# Changing an Antibody Against a Minor Tail Protein from Caudoviricetes

Target, a minor tail protein from Caudoviricetes: MSLEEVENTRMIRTEHGWIPEPELDPAWPDLVKLRWNAALIRDETGLSVTVHEANYSIGGVQQTGWYSVRLRYGMTSSVSVAHSYDSAWTYLNGIRAGAQAVQNQ

Starting antibody, heavy and light variable chains: VH: EVQLVESGGGLIQPGGSLRLSCAASGLFLDDYEMHWVRQAPGKGLEWVSVLYDSGKTYYADSVKGRFTISRNNSKNTLYLQMNSLRAEDTAIYYCARDMGLGLDSWGQGTLVTVSS VL: DIQMTQSPSSVSASVGDRVTITCRASQGISNYLAWYQQKPGKAPQLLIYAASRLKSGVPPRFSGSGSGTDFTLTITSLQPEDFASYYCQQVNYGGPKTFGGGTKVEIK

The two are predicted to dock like this:
């Protein structure tokens, strides 16, 4: 791996330190890629985070490519607004970072 | 902590019907893909069925037309309705949660014995 | 359906040995492969996901490799608690999630 490739690689926090973000198959549907990130967060933090297709309509027509992130805690939950793929990915990483910050207190 | 508890197994004659239940705690079933996996005595694991959070279902060829996977979200319980049972359906039946890349939570299993 | 061919069906080994288990998919599955350990009388447990990623809490003597059609699970120094059956599973999205036939690891 070249120095430039290392500098451009996204990193995630694990119990074993920082590692490169896992390579995702570009052919995976966007929802599958988001659910993979959510699965990592669950494994690392124990949080009950999931990703779903969002209800998002323009002119009464359901739009594809919009996602919501659900976080469950006991019997309650929060559900995000509808996100694009990139926004949902960033939102998930924010949840990871927040959970890791609490765990390090 | 996630817990999955199967029940409803027992002894049944060929041609009979049985409904298995999987009660979930620590998770909501409509958040995940849920599976049934079986294991005949002394044999390997055999995937049986999946229910996606969307409601889509898939079945192994060996059970298509005879088995139906479903859930009741208000009871947080997964079901496997098994009809026209055969001796080769004898197995321990597990329910399992799929977190997208593998079955990371499993129940203890419930034994189904199909015998005269 | 994607067929998963797992070998060997059994292996007898000593503590400290290196054990290698292979799994072949009948068509390409990228890295959509999981490995499970099942001890006698117990439900299976997820060891490895995405072909090479260790589930949290799995000892580092376990490793997975491969992509496409050919996959390997390796135990680098077999311990007594590793006596178990091991299964691969293809977990490709949107269809059946077939298992390999399993490998029984027996401690001499």
């Amino acid at each position: 791996m070249s120095l430039e490739e290392v500098e451009n690689t996204r990193m995630i926090r694990t119990e074993h330190g920082w590692i490169p973000e896992p390579e995702l198959d570009p052919a995976w549907p966007d929802l599958v890629k988001l659910r993979w990130n959510a699965a990592l967060i669950r494994d690392e933090t124990g949080l009950s985070v999931t990703v779903h297709e969002a209800n998002y309509s323009i002119g009464g027509v359901q739009q594809t490519g919009w996602y919501s992130v659900r976080l469950r805690y006991g019997m309650t939950s929060s559900v995000s607004v509808a996100h694009s793929y990139d926004s949902a990915w960033t939102y998930l990483n924010g949840i990871r970072a927040g959970a890791q910050a609490v765990q390090n207190q | 902590e996630v817990q999955l508890v199967e029940s409803g197994g027992g002894l049944i004659q060929p041609g009979g019907s049985l409904r298995l239940s999987c009660a979930a705690s620590g998770l909501f079933l409509d958040d995940y893909e849920m599976h049934w996996v079986r294991q005949a005595p002394g044999k390997g694991l055999e995937w049986v069925s999946v229910l996606y959070d969307s409601g889509k279902t898939y079945y192994a060829d060996s059970v298509k037309g005879r088995f139906t996977i479903s859930r009741n979200n208000s009871k947080n319980t997964l079901y496997l309705q098994m009809n026209s049972l055969r001796a080769e359906d004898t197995a321990i039946y597990y329910c399992a949660r799929d977190m997208g890349l593998g079955l990371d939570s499993w129940g203890q299993g419930t034994l189904v014995t199909v015998s005269s | 359906d994607i067929q998963m061919t797992q070998s060997p069906s059994s292996v007898s080994a000593s503590v400290g040995d290196r054990v290698t288990i292979t799994c072949r998919a009948s068509q390409g599955i990228s890295n959509y492969l999981a490995w499970y350990q099942q001890k006698p009388g117990k439900a299976p447990q997820l060891l490895i996901y995405a072909a090479s990623r260790l589930k949290s809490g799995v000892p580092p003597r376990f490793s997975g490799s491969g992509s496409g059609t050919d996959f390997t699970l390796t135990i680098t120094s077999l311990q007594p608690e590793d006596f178990a059956s091991y299964y691969c599973q293809q977990v490709n999205y949107g269809g059946p999630k077939t298992f390999g036939g399993g490998t029984k690891v027996e401690i001499k």

Every structure and every binding outcome below was predicted by a computer model, and none was measured.

## Light Tyr32 to glycine

Once glycine in place of light Tyr32 was adopted, the binder was predicted to bind the target as before, so the baseline stayed unchanged. Residues are counted sequentially along each chain, which puts this one in the first light-chain loop, CDR-L1. Tyr32 had stacked against the target's Trp28 and hydrogen-bonded to it, while glycine hardly reached it. The tyrosine's contacts were probably worth little overall.

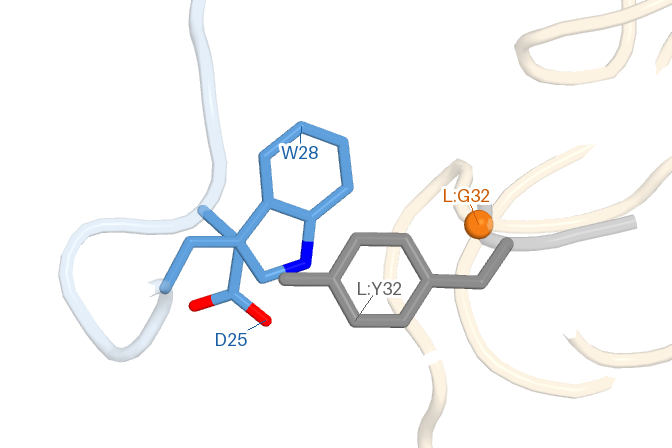
Glycine in place of light Tyr32, near the target's Asp25 and Trp28, with the old side chain in gray, the new one in orange and the target in blue. Throughout, dashed lines are the polar contacts of just the one model drawn; a bond that most other predictions lack is treated as absent in the text.

## Light Tyr32 to leucine

The mutant with leucine in place of light Tyr32 was predicted to bind the target more avidly than the baseline, and it became the new baseline. Leucine gave up the tyrosine's hydrogen bond to the target's Trp28 but still rested against that residue, and neighboring light Asn31 now touched it too. A likely reason is that a mid-sized, greasy side chain suits the tryptophan better than either a bare glycine or a larger, partly polar tyrosine.

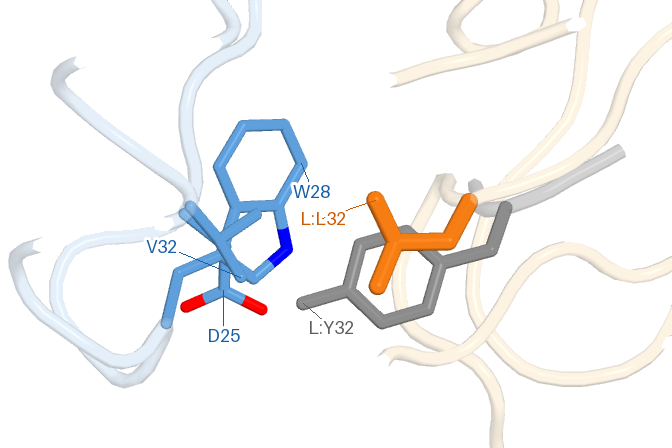
Leucine in place of light Tyr32, near the target's Asp25, Trp28 and Val32.

## Light Ser56 to lysine

With lysine in place of light Ser56, predicted binding was flat against the baseline, which was kept. Ser56 lies in CDR-L2, where its backbone hydrogen-bonded to the target's Asp43. Lysine carries the charge opposite to Asp43, yet it made only marginal contact there, and heavy Tyr32 lost its packing against the target's Arg42. The contacts don't explain why these losses cost nothing.

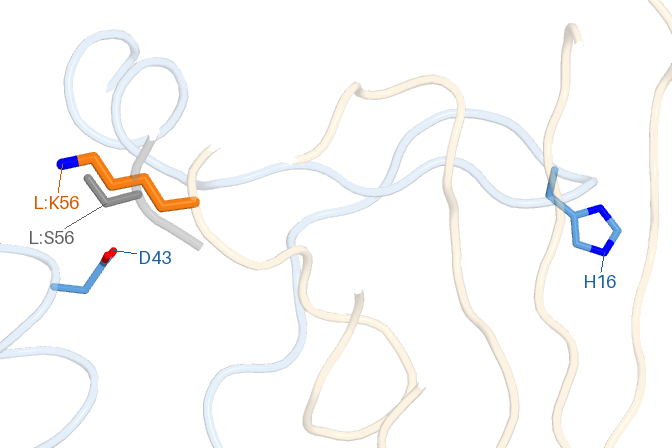
Lysine in place of light Ser56, near the target's His16 and Asp43.

## Light Leu54 to glutamate

Once glutamate in place of light Leu54 was adopted, the binder was predicted to bind the target as before, and the baseline stood. This CDR-L2 leucine had only brushed the target's Asp43, and glutamate kept no lasting contact at all. Two negative charges would be expected to avoid each other, which may be why. Heavy Tyr32 again lost its packing on the target's Arg42, without a predicted penalty.

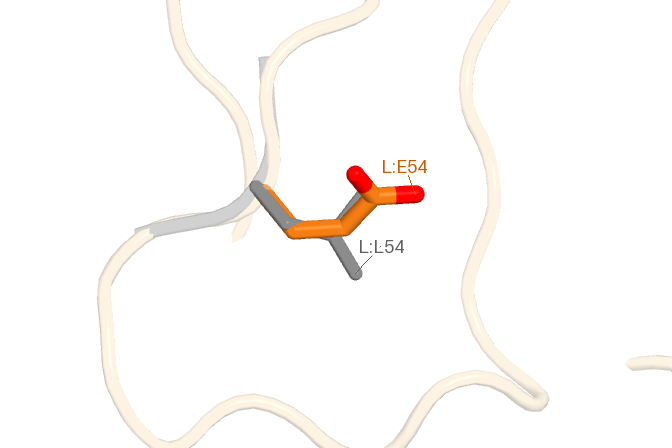
Glutamate in place of light Leu54, with the old binder laid onto the new pose and no target residue close enough to be drawn.

## Heavy Phe28 to tyrosine

The mutant with tyrosine in place of heavy Phe28 was predicted to bind the target more avidly than the baseline, and it was carried forward. Position 28 is in CDR-H1. Both aromatic rings lay against the target's Arg72, so the listed contacts don't account for the gain. The change added one hydroxyl group, and that polarity may suit a charged neighborhood better than plain phenylalanine.

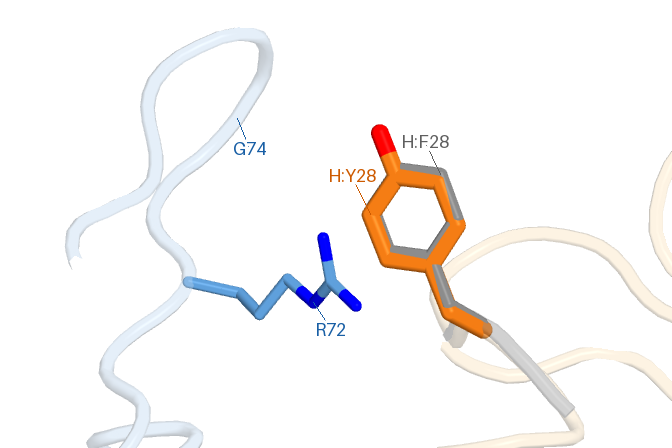
Tyrosine in place of heavy Phe28, near the target's Arg72 and Gly74.

## Light Ala50 to glycine

With glycine in place of light Ala50, predicted binding was up against the baseline, so the change was kept. Ala50, in CDR-L2, had made slight contact with the target's Trp36, and glycine made none that lasted. A gain from removing a contact isn't explained by the contacts themselves. One possibility is that the smaller residue eased crowding beside the bulky tryptophan.

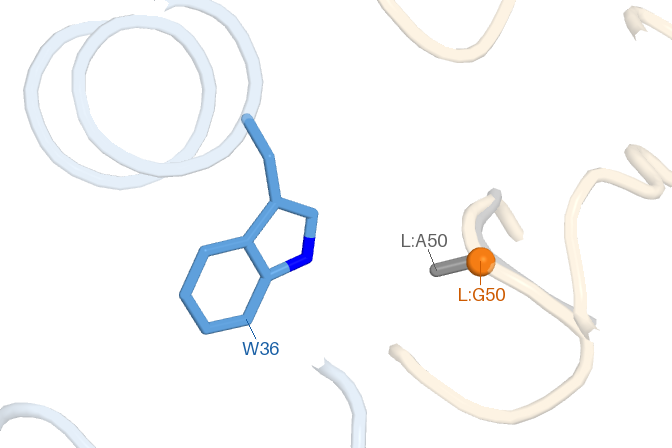
Glycine in place of light Ala50, near the target's Trp36.

## Light Lys55 to arginine with light Ser56 to aspartate

Once arginine in place of light Lys55 and aspartate in place of light Ser56 were adopted together, the binder was predicted to bind the target far more loosely. The baseline was retained. Lys55 had formed a salt bridge with the target's Asp43, while Ser56 had touched the same residue and hydrogen-bonded to it through its backbone. Neither replacement held a steady contact.

The pose also shifted. Light Tyr93 gained packing on the target's Leu31, but heavy Tyr32 left Arg42, heavy Met99 left Ala39 and light Tyr49 left Asp43. Repulsion between the new aspartate and Asp43 is a plausible cause, though the pair was never separated, so neither change can be blamed alone.

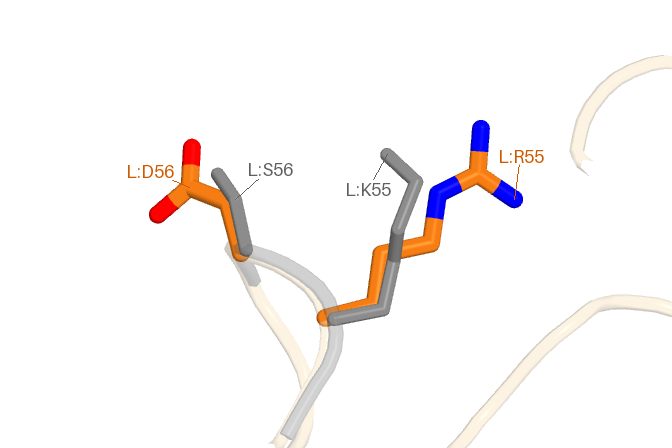
Arginine in place of light Lys55 and aspartate in place of light Ser56, with the old binder laid onto the new pose and no target residue close enough to be drawn.

## Heavy Asp30 to glutamate

The mutant with glutamate in place of heavy Asp30 was predicted to bind the target about as well as the baseline, which remained in place. In CDR-H1, Asp30 had sat loosely near the target's His52, Arg70 and Arg72. The longer glutamate formed a salt bridge with Arg72, and light Ser56 gained a hydrogen bond to Asp43. Since the negative charge was there in both versions, the change may simply have altered little.

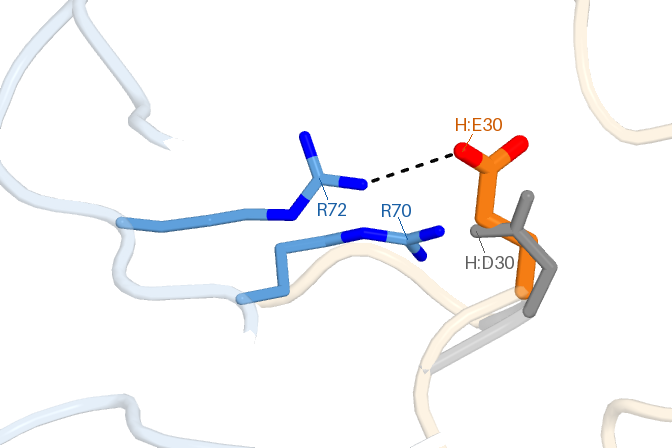
Glutamate in place of heavy Asp30, near the target's Arg70 and Arg72.

## Heavy Tyr32 to threonine

With threonine in place of heavy Tyr32, predicted binding was down against the baseline, and the change was dropped. This CDR-H1 tyrosine had covered the target's Arg42 and Thr50, whereas threonine held on to neither, probably because it is much smaller.

Nearby residues partly compensated: heavy Asp30 paired with Arg72, heavy Asp31 packed on Thr50 and heavy Met99 moved onto Arg42. Against that, heavy Glu33 lost its salt bridge with the target's Arg35, and Met99 left Ala39.

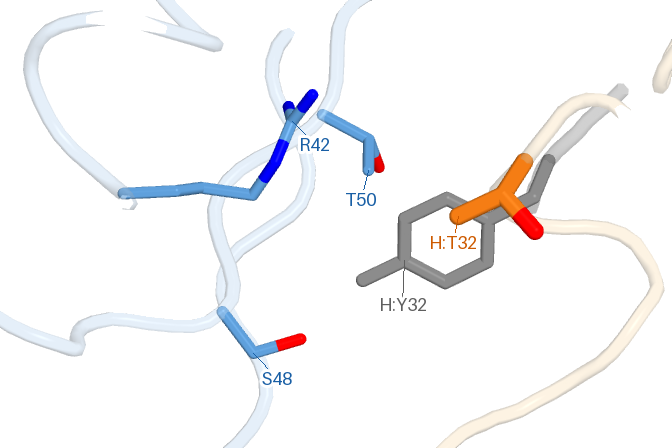
Threonine in place of heavy Tyr32, near the target's Arg42, Ser48 and Thr50.

## Light Leu54 to tryptophan

Once tryptophan in place of light Leu54 was adopted, the binder was predicted to bind the target more loosely, so the baseline stayed. Leu54 had lightly grazed the target's Arg10 and Asp43. Tryptophan, despite its size, managed only a faint contact with Asp43. Heavy Asp30 gained a salt bridge with Arg72, which didn't rescue the result. A large, greasy side chain that finds no partner probably brings bulk without benefit.

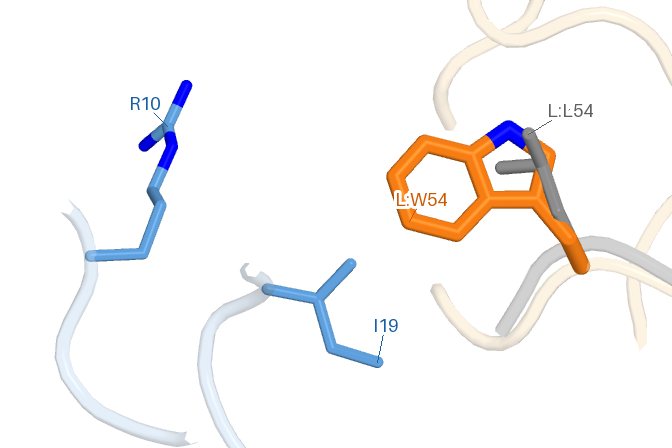
Tryptophan in place of light Leu54, near the target's Arg10 and Ile19.

## Heavy Met99 to arginine

The mutant with arginine in place of heavy Met99 was predicted to bind the target far less avidly than the baseline, and it was set aside. In CDR-H3, Met99 had packed on the target's Ala39 and hydrogen-bonded to Arg42 through its backbone. The new arginine did pair with the target's Asp43, but it also pressed against Arg42, and repulsion between those two positive charges is the likely problem.

The pose shifted as well. Heavy Asp30 gained Arg72, heavy Asp31 gained Thr50 and light Tyr93 gained Leu31, while light Tyr49 lost its contacts with Leu40 and Asp43.

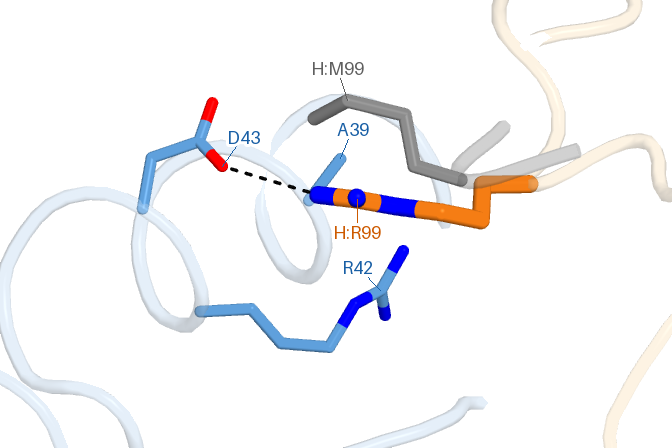
Arginine in place of heavy Met99, near the target's Ala39, Arg42 and Asp43.

## Light Ser30 to leucine

With leucine in place of light Ser30, predicted binding was down against the baseline, which was kept. Ser30, in CDR-L1, had sat against the target's Asp25 and hydrogen-bonded to Trp28. Leucine touched more of the surface, reaching Asp25, Ala27 and Trp28, but it could not replace that hydrogen bond, which may be what counted.

The pose moved too: light Tyr93 gained Leu31, while heavy Tyr32 lost Arg42, heavy Met99 lost Ala39 and light Tyr49 lost Leu40.

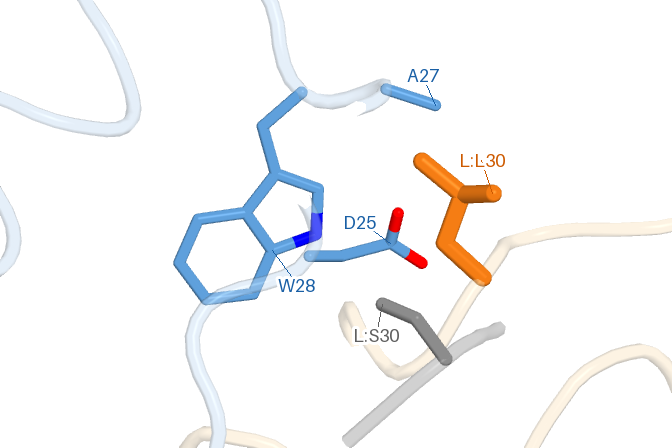
Leucine in place of light Ser30, near the target's Asp25, Ala27 and Trp28.

## Light Asn31 to serine with light Arg53 to methionine

Once serine in place of light Asn31 and methionine in place of light Arg53 were adopted together, the binder was predicted to bind the target more tightly, and the pair joined the baseline. Asn31 had hydrogen-bonded to the backbone of the target's Glu23 and packed on Trp28. Serine hydrogen-bonded to Asp25 and Trp28, with its own backbone also bonded to Asp25. Arg53, in CDR-L2, had paired with Glu23 and Glu44 and lain on Leu40. Methionine gave up those charges and packed on Pro22 and Trp28, a greasy patch that plausibly suits it.

In the shifted pose, heavy Tyr28 hydrogen-bonded to the backbone of Gly74, and heavy Asp30 engaged Arg70 through its backbone and Arg72 through a salt bridge. Contacts from heavy Met99 to Ala39, light Ser30 to Trp28 and light Tyr49 to Leu40 were lost. The credit belongs to the pair, since neither change was tried alone.

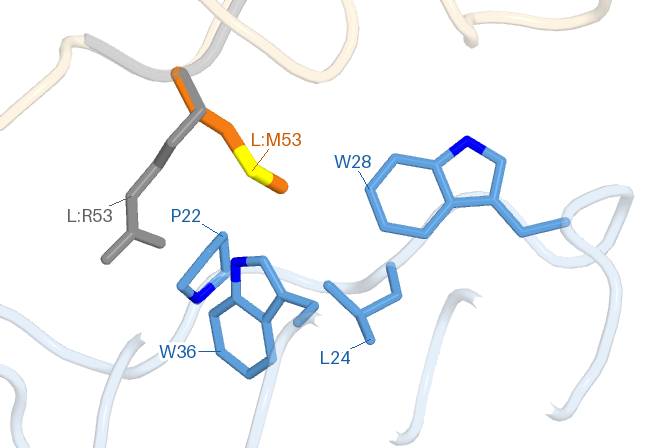
Methionine in place of light Arg53, made together with serine in place of light Asn31, near the target's Pro22, Leu24, Trp28 and Trp36, with the old binder laid onto the new pose.

## Heavy Asp31 to threonine

The mutant with threonine in place of heavy Asp31 was predicted to bind the target far less avidly than the baseline, so it was not carried forward. This CDR-H1 aspartate had formed salt bridges with the target's Arg70 and Arg72 and packed on Thr50. Threonine kept only a contact with Arg70. Losing the negative charge between two arginines is the likely reason. Heavy Asp30 also lost its backbone hydrogen bond to Arg70, while light Tyr93 gained Val32.

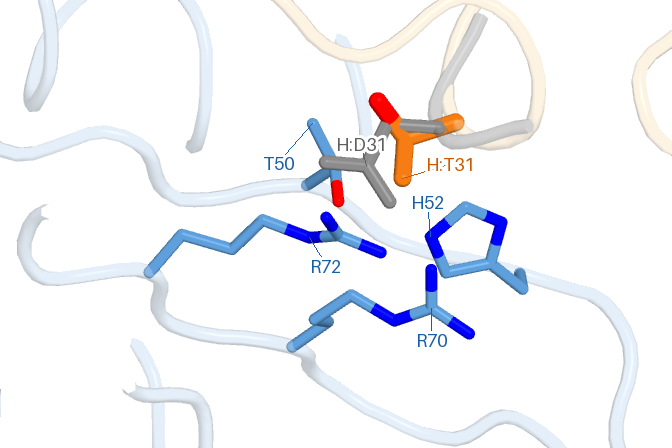
Threonine in place of heavy Asp31, near the target's Thr50, His52, Arg70 and Arg72.

## Light Leu32 to tyrosine

With tyrosine in place of light Leu32, the original residue in a changed setting, predicted binding was far down against the baseline, and leucine stayed. Tyrosine covered the target's Trp28, Pro29 and Val32, where leucine had touched Trp28 alone. Light Ser30 also gained Asp25 and light Tyr93 gained Val32, while heavy Asp30 lost its backbone hydrogen bond to Arg70. That single loss hardly explains so large a drop. The bulkier tyrosine may simply fit this site poorly.

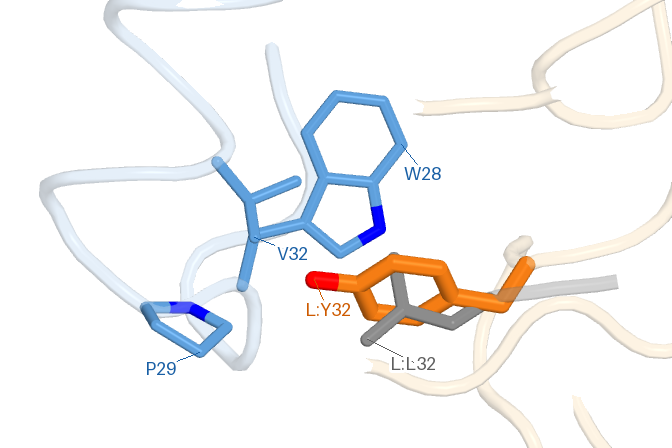
Tyrosine in place of light Leu32, near the target's Trp28, Pro29 and Val32.

## Light Ser31 to phenylalanine

Once phenylalanine in place of light Ser31 was adopted, the binder was predicted to bind the target far more loosely, and the baseline held. Phenylalanine packed on the target's Trp28 and Trp36 but lost all of serine's hydrogen bonds to Asp25 and Trp28. Being large and nonpolar, it probably could not make up for them.

Elsewhere, heavy Met99 regained Ala39, light Ser30 gained Asp25 and light Tyr49 regained Leu40. Heavy Asp30 lost its backbone bond to Arg70, heavy Leu101 left Val32, and heavy Arg97 no longer sat close to the like-charged Arg42.

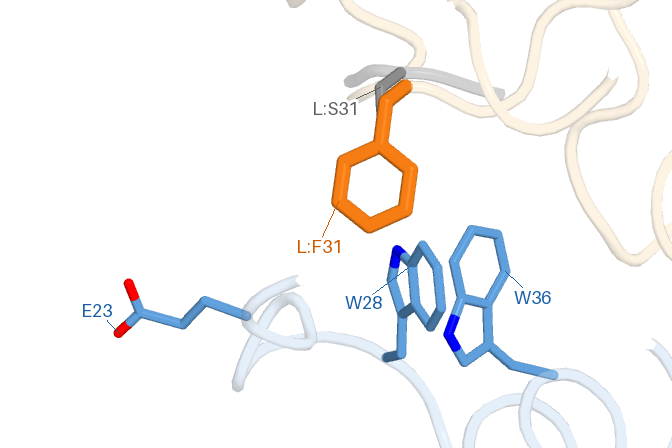
Phenylalanine in place of light Ser31, near the target's Glu23, Trp28 and Trp36, with the old binder laid onto the new pose.

## Heavy Asp31 to histidine with heavy Met99 to tyrosine

The mutant with histidine in place of heavy Asp31 and tyrosine in place of heavy Met99 was predicted to bind the target far less avidly than the baseline, which was left unchanged. Histidine hydrogen-bonded to the target's Thr50 and Arg72 and packed on Arg70 and Arg72, but it lacked aspartate's negative charge, a likely weakness beside two arginines. Tyr99 touched far more than Met99 had, packing on Arg35, Ala38, Arg42 and Thr50 and hydrogen-bonding to the backbone of Val51. Heavy Asp30 lost its backbone bond to Arg70. The two changes were not separated, so their shares are unknown.

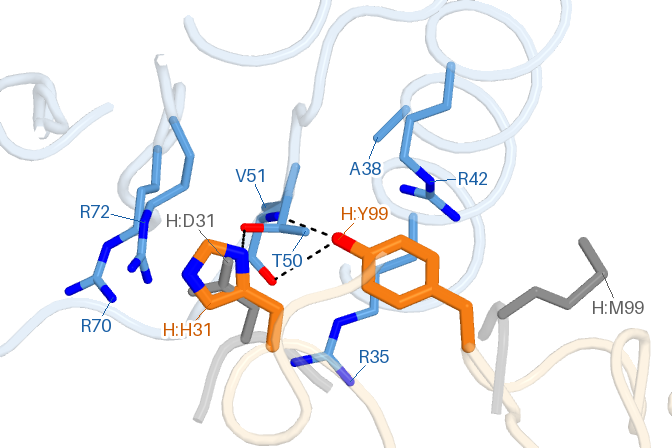
Histidine in place of heavy Asp31 and tyrosine in place of heavy Met99, near the target's Arg35, Arg42, Thr50, Val51, Arg70 and Arg72.

## The final design

The best design was the baseline carrying heavy Tyr28 and light Ser31, Leu32, Gly50 and Met53. It was predicted to bind far better than the starting antibody.

Final antibody, heavy and light variable chains: VH: EVQLVESGGGLIQPGGSLRLSCAASGLYLDDYEMHWVRQAPGKGLEWVSVLYDSGKTYYADSVKGRFTISRNNSKNTLYLQMNSLRAEDTAIYYCARDMGLGLDSWGQGTLVTVSS VL: DIQMTQSPSSVSASVGDRVTITCRASQGISSLLAWYQQKPGKAPQLLIYGASMLKSGVPPRFSGSGSGTDFTLTITSLQPEDFASYYCQQVNYGGPKTFGGGTKVEIK

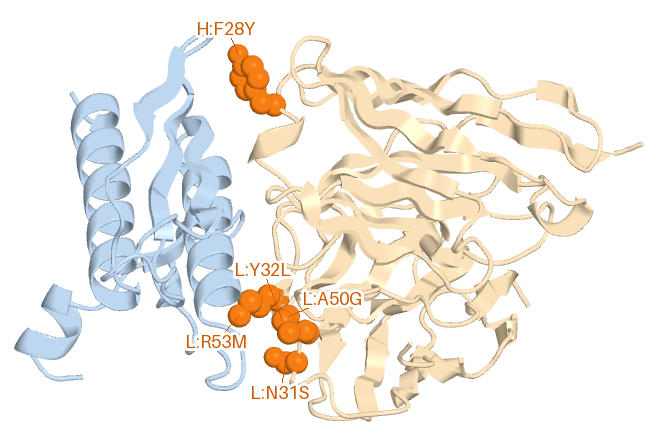
The whole final complex, with the target in pale blue, the binder in pale orange and the side chains that differ from the start as orange spheres.

## What this target wants from a binder

The predictions favor negative charge on the heavy chain, facing the target's arginines. Asp31 mattered most clearly: threonine there was far worse, and histidine was too, though alongside a second change. Asp30 tolerated glutamate. Glu33 and Asp53 both paired with the target's Arg35 in the final model, but neither was varied.

Aromatic residues suit heavy positions 28 and 32. Tyrosine was favored over phenylalanine at 28 and over threonine at 32. At heavy 99, the predictions advise against arginine near the target's Arg42. Tyrosine there remains unresolved.

On the light chain, the surface around the target's Trp28 favors modest side chains. Leucine was best at 32, ahead of glycine and tyrosine. Small, polar serine was favored over leucine at 30 and over phenylalanine at 31. Methionine at 53 looks promising, but it was only tested together with Ser31. Glycine was favored over alanine at 50.

Near the target's Asp43, light position 54 gained nothing from glutamate and suffered from tryptophan. Lysine at 56 was neutral, while aspartate there, combined with arginine at 55, was far worse. Keeping Lys55 and Ser56 is the cautious choice.

Above all, more contact did not reliably mean better predicted binding. Matching charge, size and polarity to each spot was the safer guide.